# Mutating a minibinder against a bacterial SCP2 domain

A methionine, its flexible side chain offered from a helix, marks a largely hydrophobic site on the target, a bacterial SCP2 domain-containing protein.

Target sequence: MPSSHNSKVTIEQIIKKLPSRFQPDQAGETSAIFQFKITDKFPFYFDISNQECRIHQSEHEDPNITLTMREHTFIALMSGDIDGMSAFMKGDLKAQGNVILATSLSKLFKRKAADRKKLST

Starting binder, 88 residues: MSAEERRDVKLIIEFLEELIDLVERDGYSAREVYEVYEAAVRGTVERNPALAGTEAEGRAAYERARSDEEAERALRRALRAYERRARQ

In silico complex, binder last:
Amino acid sequence: MPSSHNSKVTIEQIIKKLPSRFQPDQAGETSAIFQFKITDKFPFYFDISNQECRIHQSEHEDPNITLTMREHTFIALMSGDIDGMSAFMKGDLKAQGNVILATSLSKLFKRKAADRKKLST
Amino acid sequence: MSAEERRDVKLIIEFLEELIDLVERDGYSAREVYEVYEAAVRGTVERNPALAGTEAEGRAAYERARSDEEAERALRRALRAYERRARQ
């Protein structure tokens, strides 16, 4: 019987923690603007370059990729409850622009450390 | 290849590997998956015209495909083309 009490994670909390989850050693030569449009909350984007990640709570005028989803999908992705490819195929995550850049996000940010590894149930 | 091109080729390879897994493990239609793949990489190839010949290999195989099995082979043909490109 899974206990899901106390799982009131908000998008704001996740965004605040994302810089500490960024993995500069996995960024290589990545230089890209990743726009997130969370349709029931607010837009924000990552500016990744020079092995740094800067987060802005706004819309960029010319992002390399735009990822559109609802807040619950974003939270589930960042928690590891669903994977991005499955969300994309189901239409819960929409991608526009240089869509292949989305595959790099899982390497650029450390997974949530809950359960350490192995099977998230 | 430029650094940007090398990055994009690596990402396309990883994307194709994930899509092939969906076909094999989750039973997705290879035709549907190919259409998703091609739509997803269109902007990248337009931005990097040197990749057009590499992209055309999978497209040619896909255009001749008459079954999901042949469409899956087109996905694998696309993967092999980008893997060769990555070694150049």

That methionine is the target's Met85, joined by Phe88, Met89, Val99, Ile100 and Leu101, with Glu29 and Lys107 supplying charge. The binder meets them mainly with its first two helices. All structures and outcomes here are computed, not measured. Mutations are always in the binder, and each design is compared with the reference, the best so far.

## Design 1

In Asp8Val/Glu18Tyr, the original aspartate grazes target Ile100 and the glutamate rests against target Met85. Predicted affinity worsens sharply. No reliable binding mode emerges, and either the bulky ring or the loss of acidic groups could be responsible.

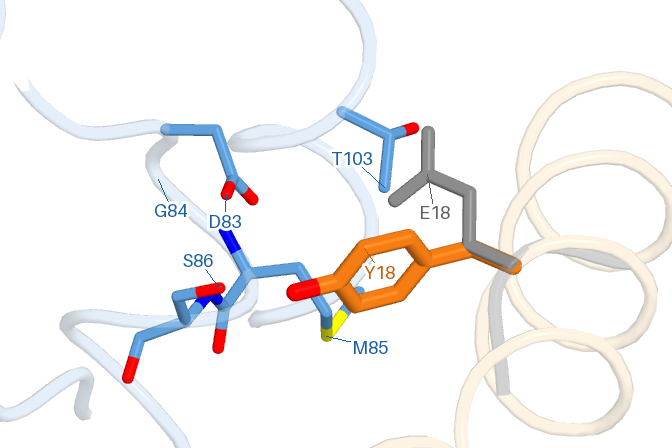
Glu18Tyr overlaid on the reference pose near target Met85 and Ser86, with the old side chain gray, the new orange and target residues blue. The close-ups each come from a single predicted structure, whose polar contacts are dashed; a bond that most other predictions lack is treated as absent in the text.

## Design 2

Lys10Val/Glu14Leu/Phe15Lys removes a like charge near target Lys107, a salt bridge to that lysine, and a ring contacting target Met85, Ile100 and Thr103. This may render the binder less potent. Its placement becomes uncertain. Putting charge into a hydrophobic contact at position 15 is a plausible cost, though untested alone.

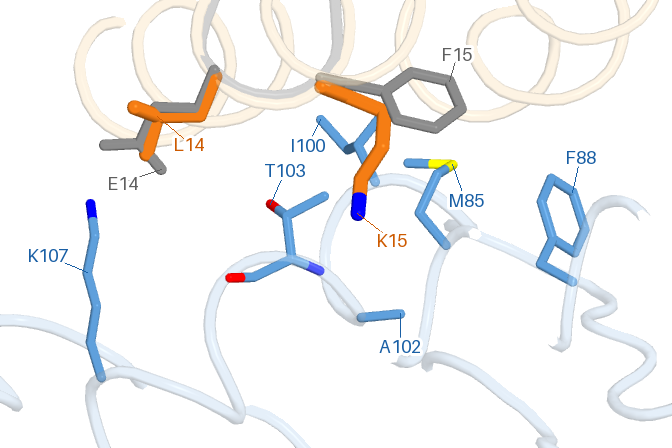
Phe15Lys and Glu14Leu overlaid on the reference pose near target Met85, Ile100 and Lys107.

## Design 3

Ala40Arg replaces a second-helix methyl group that sits against target Val99. Predicted binding deteriorates greatly, with no dependable pose. The helix probably lies too close to the target here to admit a long, charged side chain.

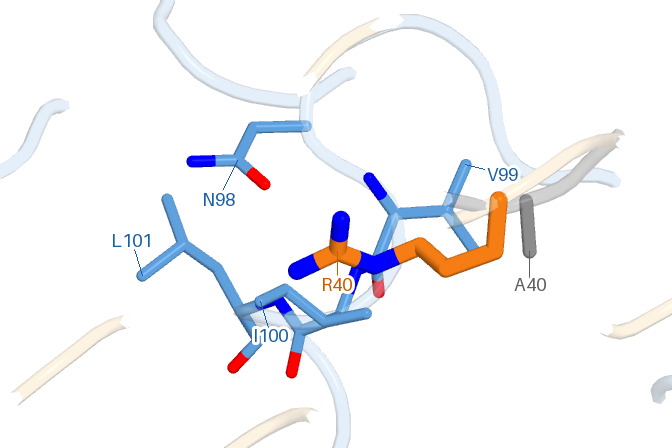
Ala40Arg overlaid on the reference pose beside target Val99 and Ile100.

## Design 4

Leu11Phe changes a first-helix residue nestled against target Ile100, Leu101 and Ser104. Modelled affinity worsens. The ring keeps Ile100 and Ser104 but loses Leu101, and binder Thr44 loses its hydrogen bond to target Asn98. A rigid ring seems to fit this spot less well than leucine.

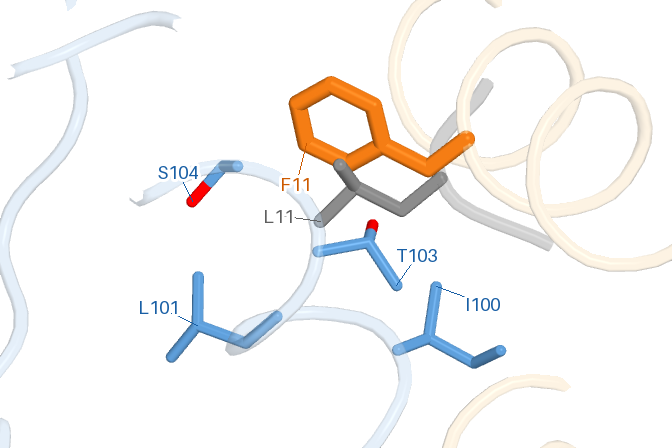
Leu11Phe among target Ile100, Leu101 and Ser104.

## Design 5

Arg7Pro/Leu11Ala/Phe15Leu alters an arginine that brushes target Ser31 and Leu101, along with both large hydrophobes on target Ile100. The binder is expected to be far less potent, and it finds no convincing pose. Proline may disturb the first helix, while the smaller side chains would cover less of the patch.

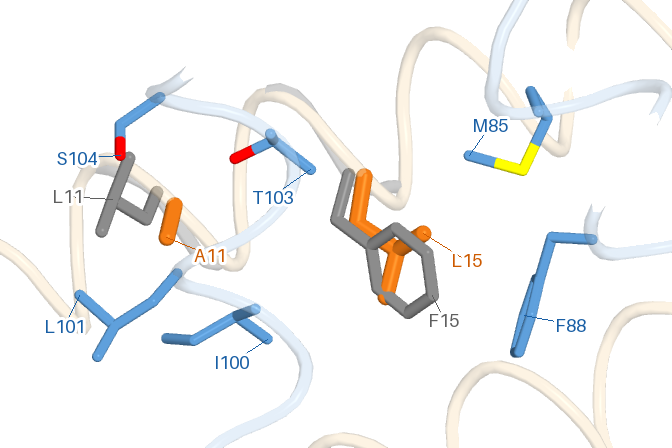
Phe15Leu and Leu11Ala overlaid on the reference pose near target Met85, Ile100 and Leu101.

## Design 6

Glu18Leu/Ala40Leu replaces the residues touching target Met85 and Val99, respectively. Computed binding deteriorates severely, and the complex is poorly defined. Crowding at position 40 would agree with design 3, although the mutation at 18 may contribute.

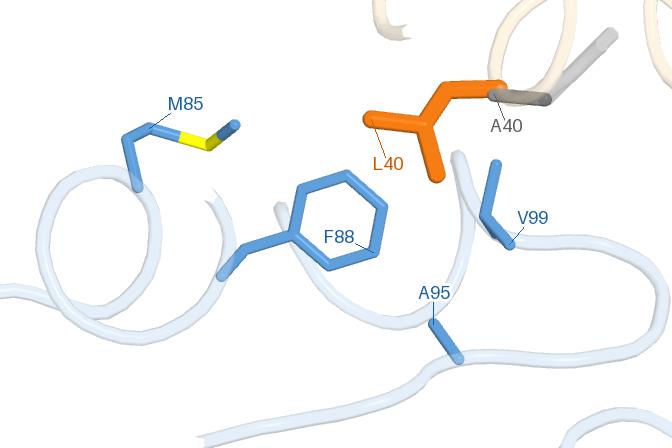
Ala40Leu with target Met85, Phe88, Ala95 and Val99.

## Design 7

Ala3Glu/Ala40Phe changes an alanine at the fringe of target Glu29 and the one against target Val99. Predicted affinity drops steeply, leaving no trustworthy pose. Repulsion between the glutamates is possible, but charged, aliphatic and aromatic replacements at 40 have all fared badly, suggesting a size limit.

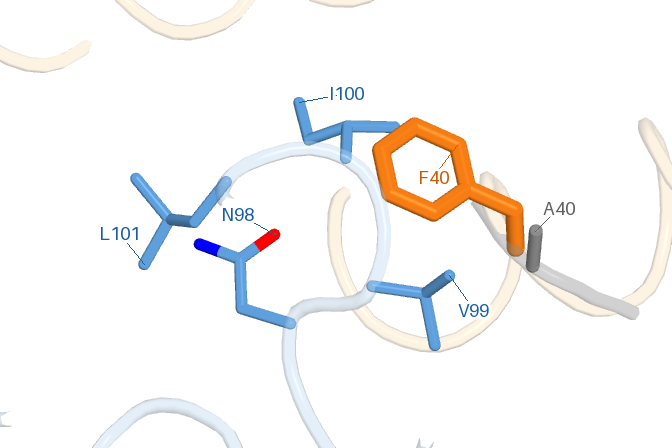
Ala40Phe overlaid on the reference pose beside target Asn98, Val99 and Ile100.

## Design 8

Leu11Val/Leu22Met/Thr44Ala alters the leucine on target Ile100, Leu101 and Ser104, the leucine on target Met85 and Met89, and the threonine that touches target Ile100 and hydrogen-bonds to Asn98. These mutations may make the binder much less potent. The binding mode is unresolved. Shortening two side chains around Ile100 could loosen the fit, but no single cause is isolated.

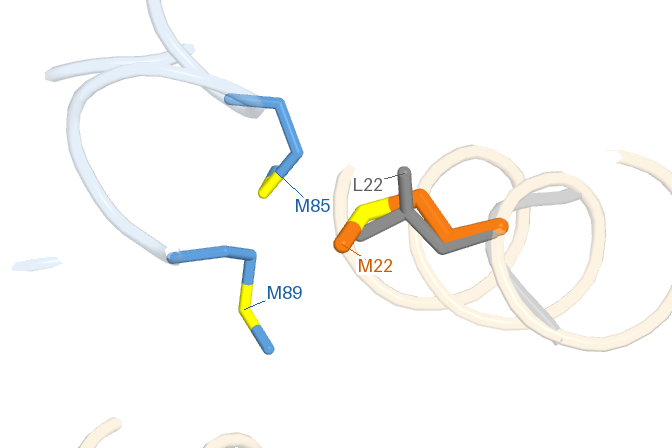
Leu22Met overlaid on the reference pose near target Met85 and Met89.

## Design 9

Ala3Arg puts a positive charge where alanine only skims target Glu29. Predicted binding persists essentially unchanged, and the reference stays. The arginine makes no lasting contact, perhaps because it remains mobile near the chain's end.

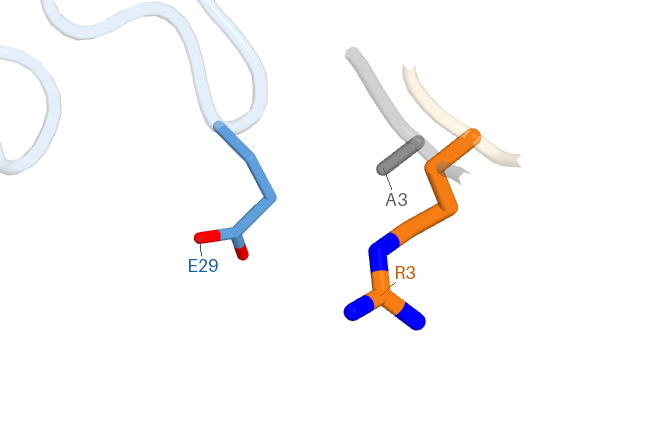
Ala3Arg with target Glu29.

## Design 10

Arg66Glu reverses the charge of a loop residue with no stable target contact. Modelled affinity is roughly maintained, so the mutation is not adopted. Glutamate also stays clear of the target, which likely explains the indifference.

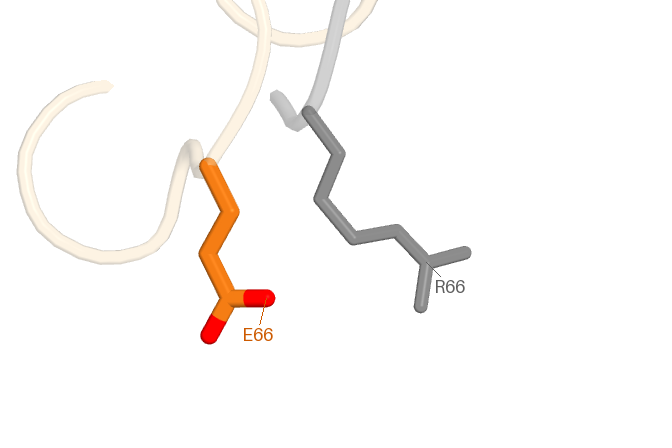
Arg66Glu, with no target residue close enough to draw.

## Design 11

Leu11Trp returns to the leucine against target Ile100, Leu101 and Ser104. The binder is predicted to be far less potent, with no credible pose. Tryptophan fares worse than phenylalanine, and the smaller replacements also lost, albeit alongside other mutations. The space seems to suit leucine's size and shape.

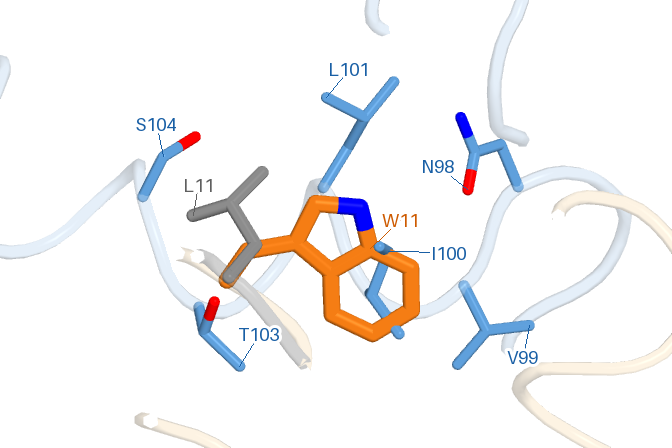
Leu11Trp overlaid on the reference pose near target Ile100, Leu101 and Ser104.

## Design 12

Val33Ser changes a second-helix residue in marginal contact with target Met89. Predicted binding improves, and this design becomes the reference. Serine is just as marginal, but binder Leu19 now reaches Met89. The smaller side chain may let the helices settle around that methionine.

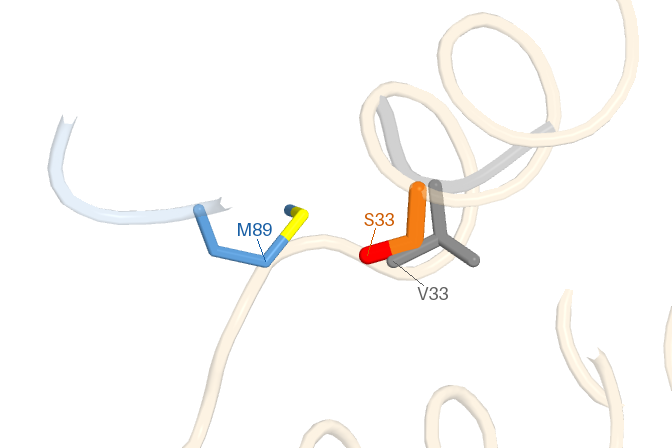
Val33Ser beside target Met89.

## Design 13

Phe15Ala/Leu19Phe replaces the ring now lying against target Met85, Phe88, Ile100 and Thr103, and the leucine on target Met85 and Met89. Computed affinity worsens. The binder adopts a different pose, with Ala15 on target Ala102 and Phe19 among the target's Leu18, Phe46, Leu105 and Phe109. Phe15 may anchor the original arrangement, though it is never mutated alone.

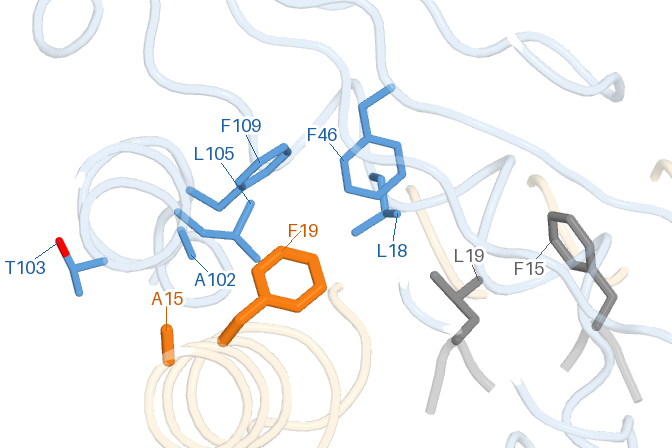
Leu19Phe and Phe15Ala, with the old binder overlaid on the new pose, near target Leu18, Phe46, Ala102 and Phe109.

## Design 14

Glu18Gln/Tyr28Phe neutralizes a glutamate that now only grazes target Met85 and Ser106, and removes the hydroxyl from a loop tyrosine on target Met89. The pair is predicted to make the binder more potent and joins the reference. Gln18 settles against Met85, while Phe28 contacts target Lys90 as well as Met89. Less polar groups may suit these methionines, though tyrosine and leucine at 18 appeared in losing designs, and neither mutation earns sole credit.

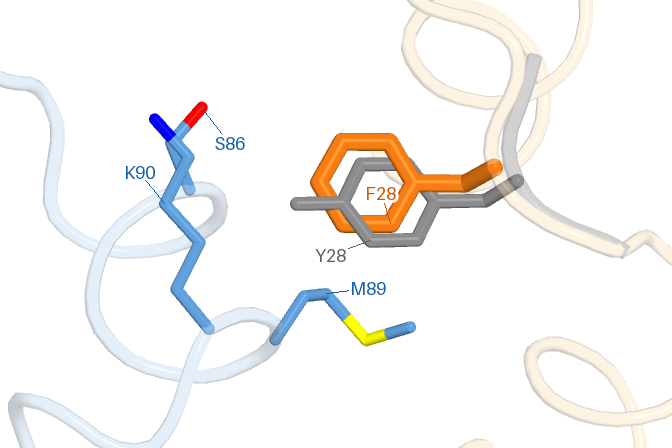
Tyr28Phe near target Ser86, Met89 and Lys90.

## Design 15

Ser2Pro alters a residue ahead of the first helix that has no persistent target contact. Predicted binding stays about level, and the reference is retained. Proline makes no contact either, and probably has little structure to disturb here.

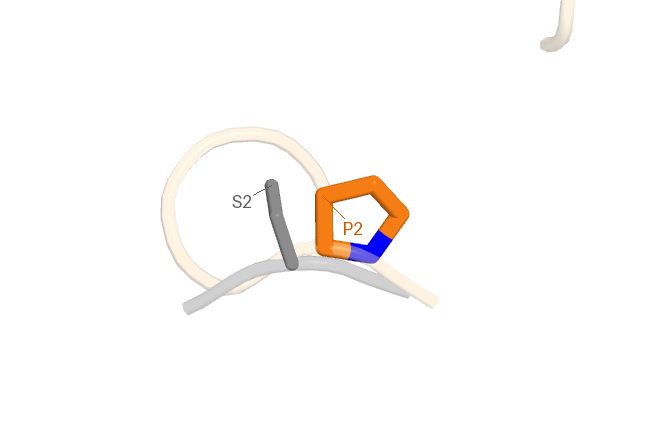
Ser2Pro, with no target residue near enough to show.

## Design 16

Ala3Arg/Glu14Leu/Ser67Thr changes two residues currently without stable target contacts, at 3 and 67, and the glutamate salt-bridged to target Lys107. Modelled affinity improves, giving a new reference. Arg3 lies against target Glu29 and forms a salt bridge, Leu14 rests on Lys107, presumably along its hydrocarbon stem, and Thr67 stays off the interface. Credit cannot be divided, since Ala3Arg alone was neutral on an earlier reference and Glu14Leu previously appeared in a losing combination.

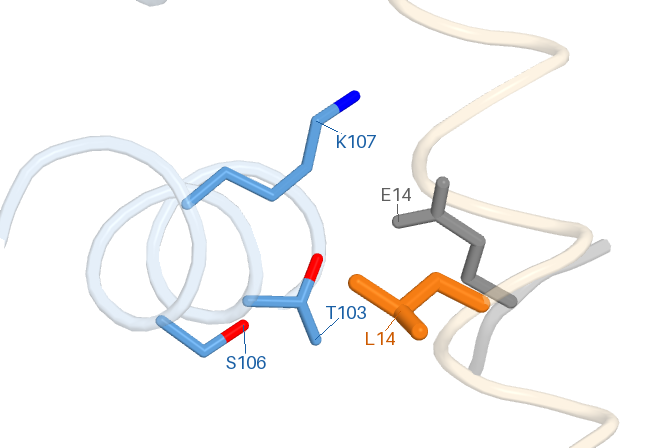
Glu14Leu near target Thr103, Ser106 and Lys107.

## What the target asks of a binder

Design 16 is the best overall, carrying Ala3Arg/Glu14Leu/Glu18Gln/Tyr28Phe/Val33Ser/Ser67Thr. It is predicted to bind far better than the start, with a confidently modelled interface.

Final sequence: MSREERRDVKLIILFLEQLIDLVERDGFSARESYEVYEAAVRGTVERNPALAGTEAEGRAAYERARTDEEAERALRRALRAYERRARQ

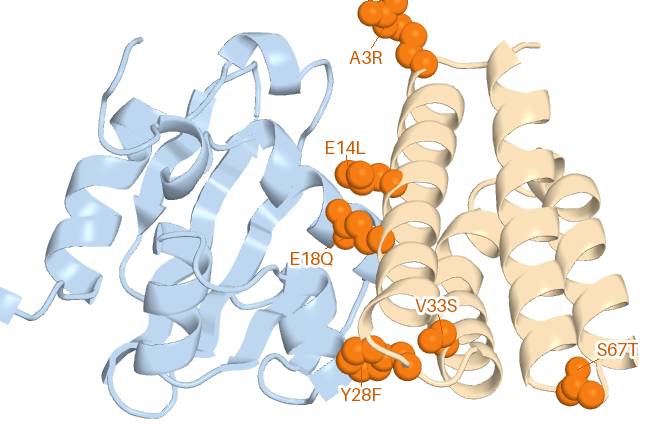
The final complex, with the target pale blue, the binder pale orange and side chains that differ from the start as orange spheres.

The predictions favor a closely fitted hydrophobic face. Binder Phe15 spans target Met85, Phe88, Ile100 and Thr103, Leu11 covers target Leu101 and Ser104, and Ile12 meets target Ile100. Binder Leu19, Leu22, Phe28 and Val36 surround target Met89, with the two leucines also reaching Met85. Position 40 favors alanine against target Val99, and position 33 favors serine over valine.

At the rim, the favored combination places neutral Gln18 by target Met85, Leu14 along target Lys107 and Arg3 opposite target Glu29, though each is supported only as part of a group. The mutations tried alone at binder positions 2 and 66 matter little. The predictions argue against enlarging Ala40, putting aromatic rings at 11 and, less directly, shrinking Leu11 or replacing Phe15 with something smaller or charged.